User: The target is a flowering-plant anthocyanidin 3-O-glucosyltransferase: MSTQWLDEQSTPDSAIYVSFGTQADVSDSQLDEVAFGLEESGVPFVWVVRSKAWSLPGGMEEKIKDRGLIVSEWVDQRQILSHRAIGGFLIHCGWNSVLESVVAGVPILAWSMIAEQSLNAKLIVDGLGAGLSVKRVQNQGSEILVSRQAISEGVKELMGGQKGRSARERAEALGRVARRAVQKDGSSHDTLSNLIDHLRAY

The starting design is a 75-residue minibinder: HDSPEDQVALEELRAFVRAMAKQIGADPINRIFAAAKEGDADEFKSAVEELHAKNPQYSRDDLLNFFWIMFEIEF

The predicted pose of the binder on its target:
């Protein structure tokens, strides 16, 4: 994916990156709620959608064309997260994406669907203070959905609210330290790199 | 030369990655740490395969990336 759309965002930290990864089986109804929530938030976004069958609700494309980018192909997630325009990450809190966001210094809007993701969300929000949780609403009916209102409110708070500013400061400080740690050179770094190379050559 | 503030953030990161390691499998993670410290390629490979077996939803490369980040934060 080209970064051209991101380069065109003039305000730093103004856009939210949205990805639920390949581990989540997100229903079309849930994808609709996300689309409406992002539109209602007024926040620029890049949303990676892996579903083959889902398409935007009618009329939505015109409403978001200047503010949102929806991508269905492979993206370099680390490249997106390191871009100056990206100021937040809405994720299901799979541990790999959580780590990449922490290293990039990007605050997380946490949304969990399985127990592993719920624990990761707690570690980010309560432990590090580097994110917020999406409020969940449990339907009495057939399907439990995260509503468009919950998504819109969470995105607006992360990207422009007081709690979001606190989370960003924490995420940036932790990211600076984490990036310095993973960029170290020396014998420990060389030893680990050699072990990984041997494992892959197998 | 880390500032006192940076050292606090580093300890917070260490606590965070240790908590995540407990979710993934503390025992194989500890084996991987020990093998990496000793440069023991056979044990490193064996421990990575155990970790992968406990976490089939992740690729071996994803687990190695997690371990790399965690190792560098710890040391």
């Amino acid at each position: 994916m080209s970064t051209q759309w991101l380069d065109e965002q003039s305000t730093p930290d103004s856009a939210i990156y949205v990805s639920f990864g390949t581990q989540a089986d997100v229903s079309d109804s849930q994808l609709d709620e996300v689309a409406f929530g992002l539109e209602e938030s007024g926040v620029p976004f890049v949303w990676v959608v892996r579903s083959k069958a889902w398409s935007l609700p009618g009329g939505m494309e015109e409403k978001i064309k200047d503010r949102g980018l929806i991508v269905s192909e492979w993206v370099d997630q680390r490249q997106i997260l390191s871009h100056r325009a990206i100021g937040g990450f809405l994720i299901h809190c799979g541990w790999n994406s959580v780590l990449e966001s922490v290293v990039a210094g990007v605050p997380i809007l946490a949304w969990s669907m399985i127990a592993e993701q719920s624990l990761n969300a707690k570690l980010i929000v309560d432990g590090l203070g580097a994110g917020l949780s999406v409020k969940r609403v449990q339907n009495q009916g057939s399907e439990i959905l995260v509503s468009r209102q919950a998504i819109s409110e969470g995105v607006k708070e992360l990207m422009g609210g007081q709690k979001g500013r606190s989370a960003r400061e924490r995420a940036e400080a932790l990211g600076r330290v984490a990036r310095r740690a993973v960029q170290k050179d020396g014998s420990s770094h060389d030893t680990l790199s050699n072990l990984i190379d041997h494992l892959r050559a197998y | 030369h880390d500032s006192p503030e940076d050292q606090v953030a580093l300890e917070e990161l260490r606590a965070f990655v240790r908590a995540m390691a407990k979710q993934i499998g503390a025992d194989p993670i500890n084996r991987i740490f020990a093998a990496a410290k000793e440069g023991d390629a056979d044990e490193f490979k064996s421990a990575v395969e155990e970790l992968h077996a406990k976490n089939p939803q992740y690729s071996r490369d994803d687990l190695l990336n997690f371990f790399w980040i965690m190792f560098e934060i710890e040391f």

How does it sit?

Expert: Mainly on its first and fourth helices. The first runs across target Val177, Leu174 and Leu123, while the fourth covers target Trp95, Leu99, Leu192 and Ile196. Every structure and binding outcome here is a computed prediction, not a measurement.

User: What does changing Asn65 to Ser do? In the fourth helix, it only grazes target Arg78.

Expert: Computed binding holds steady, so the start remains the baseline. Serine just brushes target Arg78 and Arg200.

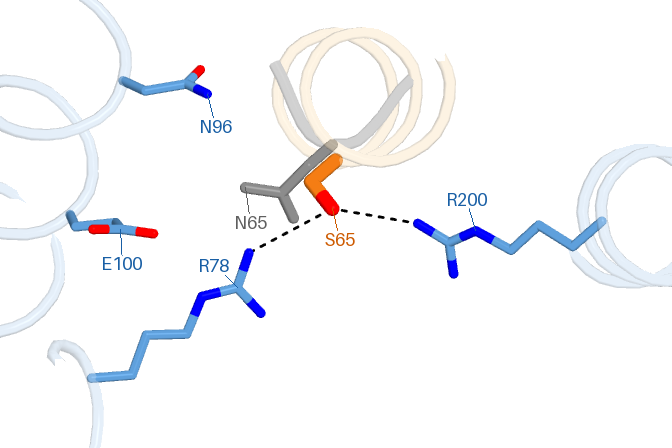
Asn65 to Ser, old side chain gray and new orange, with target Arg78, Asn96, Glu100 and Arg200 in blue. Throughout, dashed lines are the polar contacts of just the one model drawn; the text goes by what most predictions agree on, which may be fewer bonds.

User: What about Asp2 to Tyr with Ala9 to Leu? Asp2, in the opening loop, skims target Arg180; Ala9, in the first helix, rests on target Val177.

Expert: Predicted affinity rises, and this becomes the baseline. Tyr2 lies against target Arg180, which also gains a backbone hydrogen bond with binder His1. Leu9 spans target Ala173, Leu174 and Val177. Covering more of that nonpolar patch probably helps, though neither substitution is isolated.

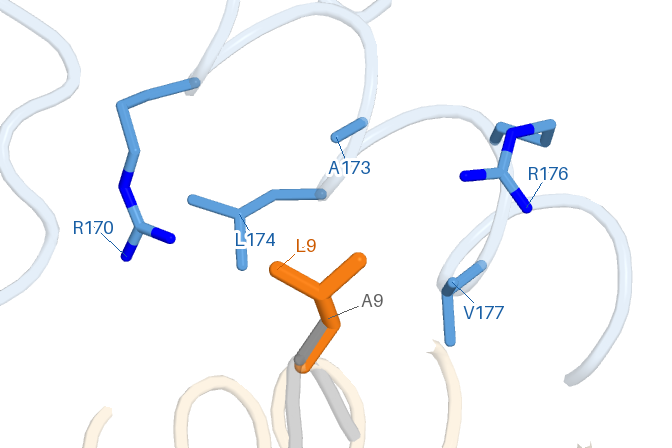
Ala9 to Leu, with target Ala173, Leu174 and Val177.

User: And Ala35 to Met with Phe75 to Glu? They sit in the second helix and the tail, scarcely reaching target Leu195 and Lys184 respectively.

Expert: Predicted binding is similar, and neither is kept. Met35 stays marginal, and Glu75 hydrogen-bonds to target Lys184 through the backbone.

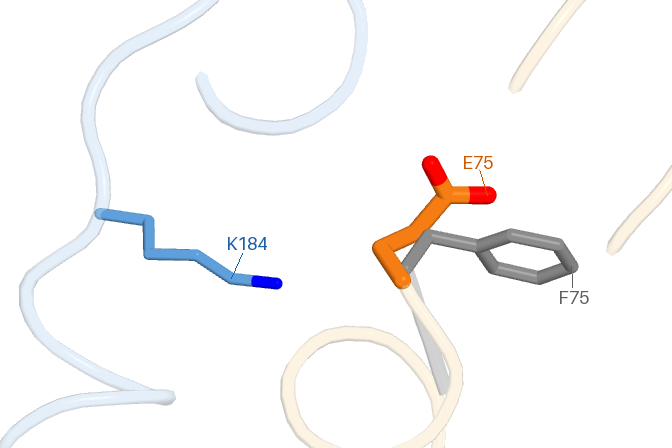
Phe75 to Glu beside target Lys184.

User: Suppose the step is Tyr2 to Phe with Leu64 to Trp. Tyr2 leans on target Arg180, and Leu64, in the fourth helix, on target Ile196.

Expert: Computed binding goes down, so the baseline stands. Phe2 meets target Val177, Arg180 and Ala181, while Trp64 turns to target Arg200. Binder Val48 and Arg60 lose target Leu199, and binder Phe44 loses target Leu192. The bulky indole may disturb nearby packing, but the two effects are not separated.

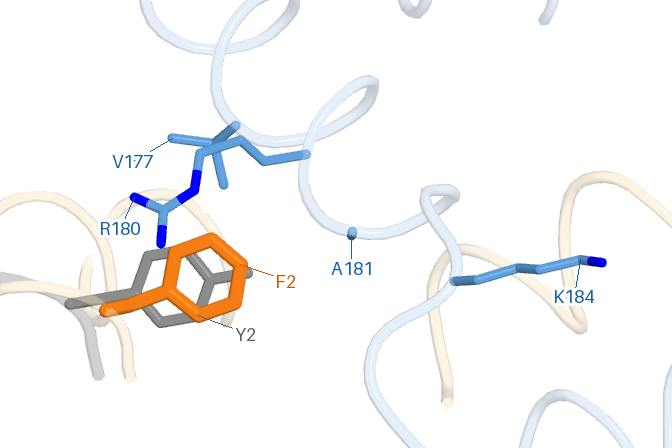
Tyr2 to Phe, with target Val177, Arg180 and Ala181.

User: What of Glu72 to Gly? Late in the fourth helix, it contacts target Val182 and hydrogen-bonds to target His189.

Expert: The design is predicted to bind more tightly, and Gly72 is carried forward. Glycine itself makes little contact, but binder Phe71 now settles against target His189. Plausibly, a long, charged side chain costs more in this spot than its hydrogen bond repays.

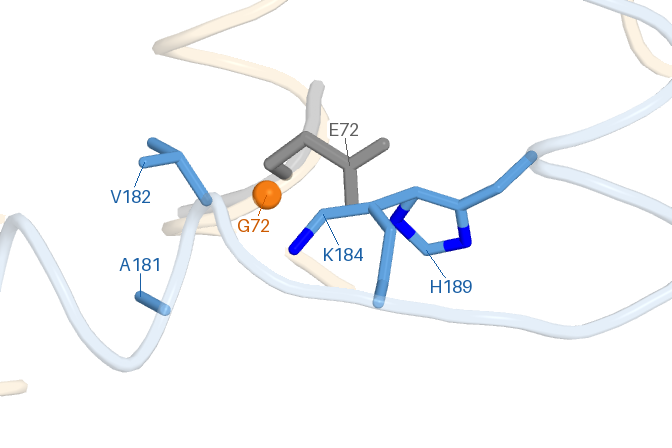
Glu72 to Gly, with target Val182, Lys184 and His189.

User: How about Ala41 to Arg with Gly72 to Pro? Ala41, in the third helix, grazes target Leu195; Gly72 lightly touches target Ala181, Val182, Lys184 and His189.

Expert: Predicted affinity falls sharply, and both are dropped. Arg41 lies along target Leu195 and His198. Pro72 presses on target Ala181 and Val182, and binder Ile69 loses that valine. Proline, rigid and lacking an amide hydrogen, may distort the helix, though arginine could share the blame.

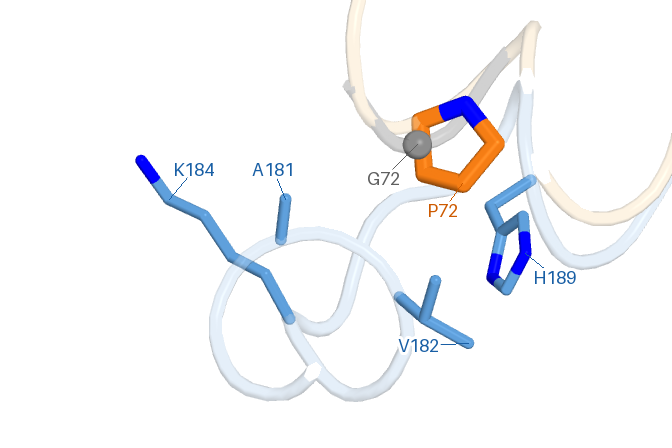
Gly72 to Pro, with target Ala181 and Val182.

User: What happens with Phe66 to Ile and Phe67 to Ile, midway along the fourth helix? Phe66 sits against target Trp95 and Leu99, while Phe67 hardly reaches target Leu192.

Expert: Together they are predicted to boost binding, giving a new baseline. Ile66 keeps both partners and adds target Asn96; Ile67 remains peripheral. Target Trp95 gains contacts with binder Phe16 and Gln23, while losing binder Ile24 and a backbone hydrogen bond with binder Met20. Smaller hydrophobic side chains may let the helices settle better, but the credit belongs to the pair.

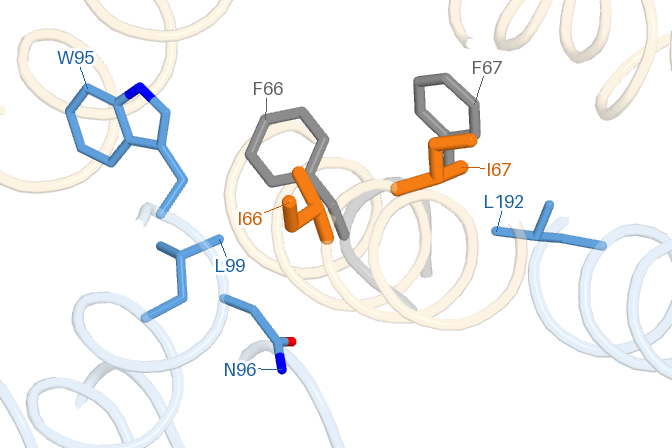
Phe66 to Ile and Phe67 to Ile, with target Trp95, Asn96, Leu99 and Leu192.

User: And Met20 to Ala with Trp68 to Arg? Met20, in the first helix, touches target Trp95 and Leu99; Trp68, in the fourth, covers target His189, Leu192, Ser193 and Ile196.

Expert: Computed binding hardly moves, and the baseline stays. Ala20 retains target Trp95. Arg68 keeps only target Ile196 and brings its positive charge near target Arg200. The contacts do not explain why this is tolerated.

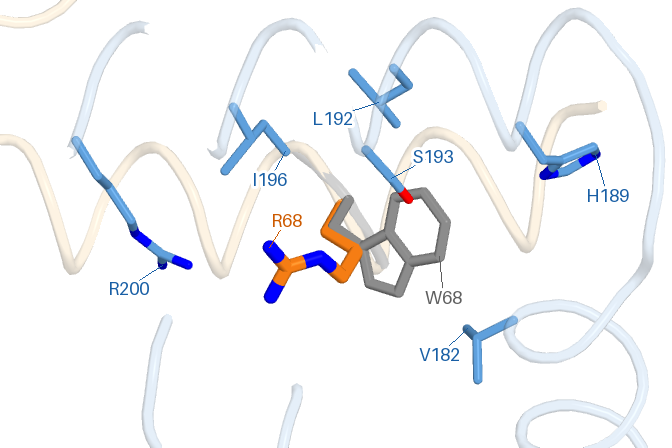
Trp68 to Arg, with target His189, Leu192, Ile196 and Arg200.

User: What about Leu13 to Asn? From the first helix, it nestles among target Leu174, Val177 and Ala178.

Expert: Predicted binding is far weaker, so leucine stays. The binder shifts, Asn13 lands on target Leu128, and binder Asp6 and Leu9 lose target Val177. A polar amide probably cannot replace leucine as an anchor on this greasy patch.

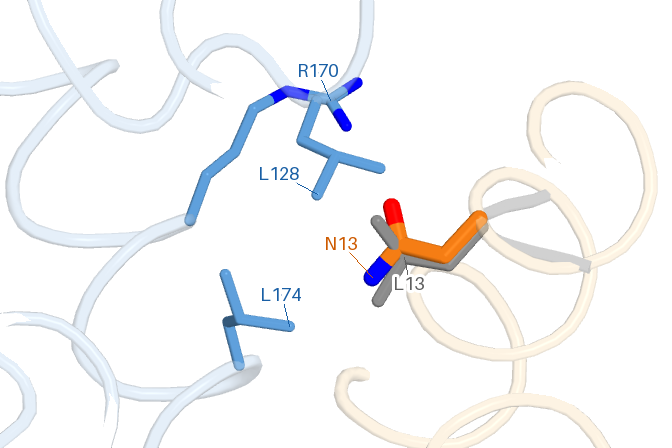
Leu13 to Asn, the old binder overlaid on the new pose, with target Leu128, Arg170 and Leu174.

User: Take Glu12 to Gln with Phe75 to Gln. Glu12, in the first helix, forms a salt bridge with target Arg170; Phe75 has a backbone hydrogen bond with target Lys184.

Expert: Predicted affinity is about level, and neither is adopted. Gln12 hydrogen-bonds to the same arginine, and Gln75 keeps the backbone bond, although binder Gly72 loses its own to that lysine.

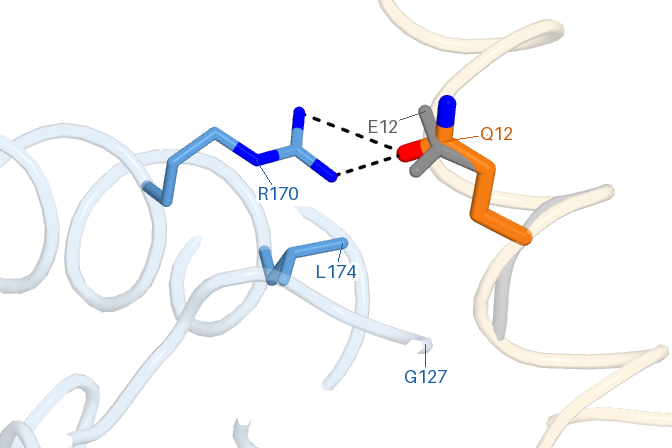
Glu12 to Gln, with target Gly127, Arg170 and Leu174.

User: And Glu12 to Gln alone, at that salt bridge?

Expert: Again computed binding is much the same, with no change of baseline. A neutral hydrogen bond to target Arg170 seems to suffice.

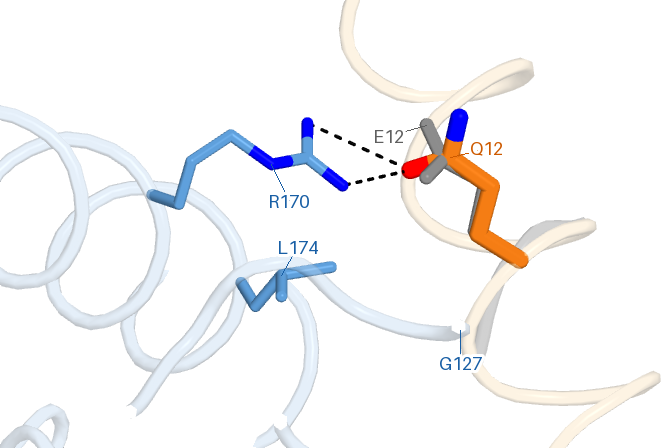
Glu12 to Gln beside target Arg170.

User: What does Met20 to Ala do alone, where methionine meets target Trp95 and Leu99?

Expert: It leaves predicted binding about unchanged and is not kept. Alanine loses target Leu99, but binder Phe16 picks it up, perhaps compensating.

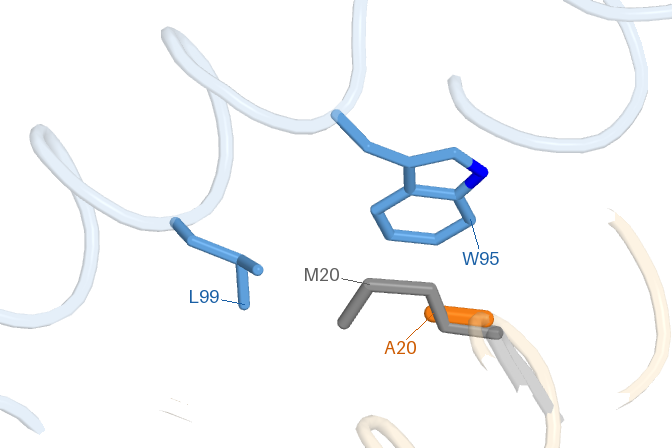
Met20 to Ala, with target Trp95 and Leu99.

User: How does Ile69 to Val fare? This fourth-helix residue contacts target Leu99, Val103 and Val182.

Expert: Predicted affinity barely shifts, so Ile69 remains. The shorter valine gives up target Val103 but holds the other two, apparently enough.

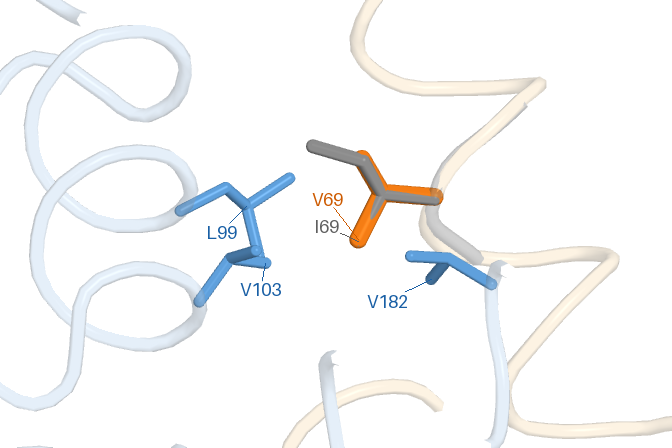
Ile69 to Val, with target Leu99, Val103 and Val182.

User: What about Gln23 to Ser with Gly72 to Ser? Gln23, in the first helix, hydrogen-bonds to target Trp95 and Asn120; Gly72 has its backbone bond to target Lys184.

Expert: This step is neutral for computed binding and is set aside. Ser23 loses both hydrogen bonds, and Ser72 rests on target Val182, suggesting room for a small, uncharged side chain there.

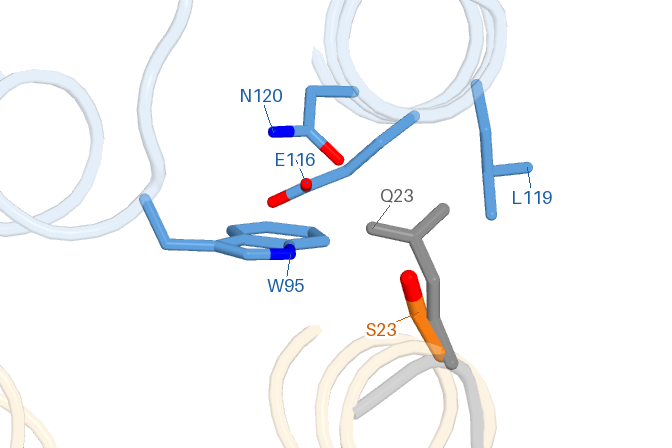
Gln23 to Ser, with target Trp95 and Asn120.

User: And Tyr2 to Gln with Ile24 to Tyr? Tyr2 now lies on target Val177 and Arg180; Ile24, in the first helix, skims target Trp95.

Expert: The variant is predicted to bind about as tightly, so the baseline holds. Tyr24 meets target Trp95 and hydrogen-bonds to target Glu116 and Asn120, while Gln2 only brushes target Arg180. Gains and losses may cancel.

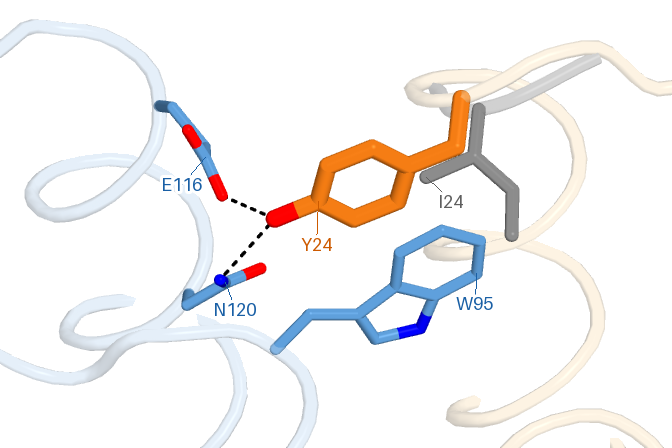
Ile24 to Tyr, with target Trp95, Glu116 and Asn120.

User: What of Gln23 to Arg, at those hydrogen bonds to target Trp95 and Asn120?

Expert: Computed binding stays level, and glutamine remains. Arginine trades both bonds for contact with target Leu119, so they appear dispensable.

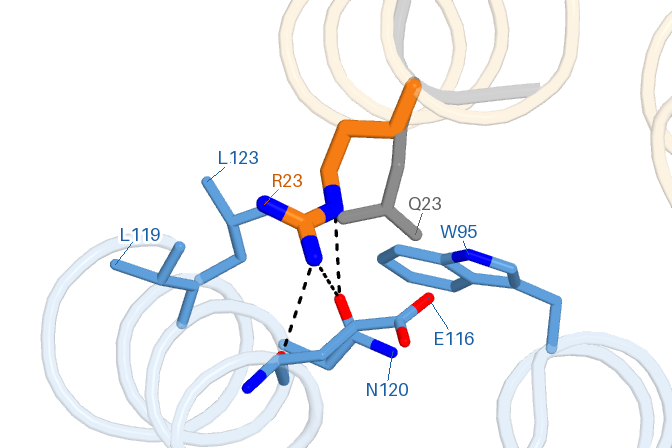
Gln23 to Arg, with target Trp95, Leu119 and Asn120.

User: And Tyr2 to Ile with Gln23 to Met? The tyrosine contacts target Val177 and Arg180, the glutamine target Trp95 and Asn120.

Expert: Predicted binding is comparable, and neither is carried forward. Ile2 scarcely reaches target Arg180, and Met23 lies against target Trp95 and Leu119. Both positions seem permissive.

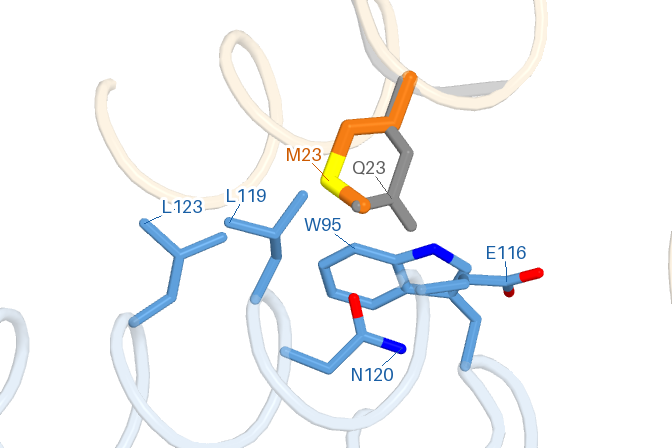
Gln23 to Met, with target Trp95, Leu119 and Asn120.

User: Which design comes out best?

Expert: The one combining Asp2 to Tyr, Ala9 to Leu, Phe66 to Ile, Phe67 to Ile and Glu72 to Gly: HYSPEDQVLLEELRAFVRAMAKQIGADPINRIFAAAKEGDADEFKSAVEELHAKNPQYSRDDLLNIIWIMFGIEF

Its predicted binding is far stronger than the start's, and its interface is confidently modelled.

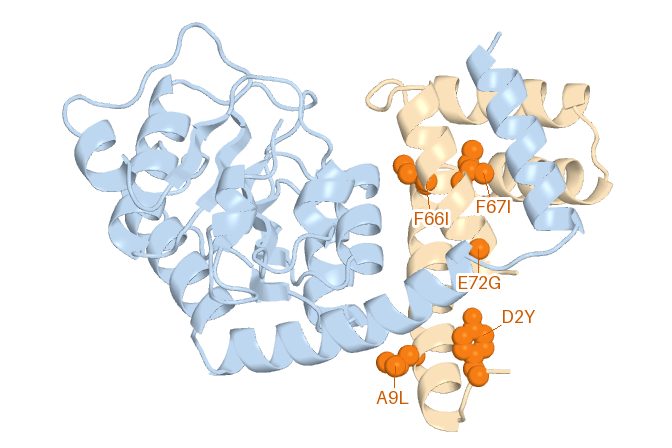
The final complex, target pale blue and binder pale orange, with side chains that differ from the start as orange spheres.

User: What does this target want from a binder?

Expert: The predictions favor hydrophobic side chains against target Leu174 and Val177: most clearly binder Leu13, and probably Leu9. Binder Phe16, Ile66 and Ile69 cover the region around target Trp95 and Leu99, while binder Phe44, Leu64 and Phe71 line the target helix bearing Leu192 and Ile196. Isoleucines at binder positions 66 and 67 are favored as a pair, as is a small, uncharged residue at 72. Positions 2, 12, 20, 23 and 75 tolerate change.

The predictions argue against polar asparagine at 13 and, less certainly because each comes with another substitution, tryptophan at 64, proline at 72 and arginine at 41.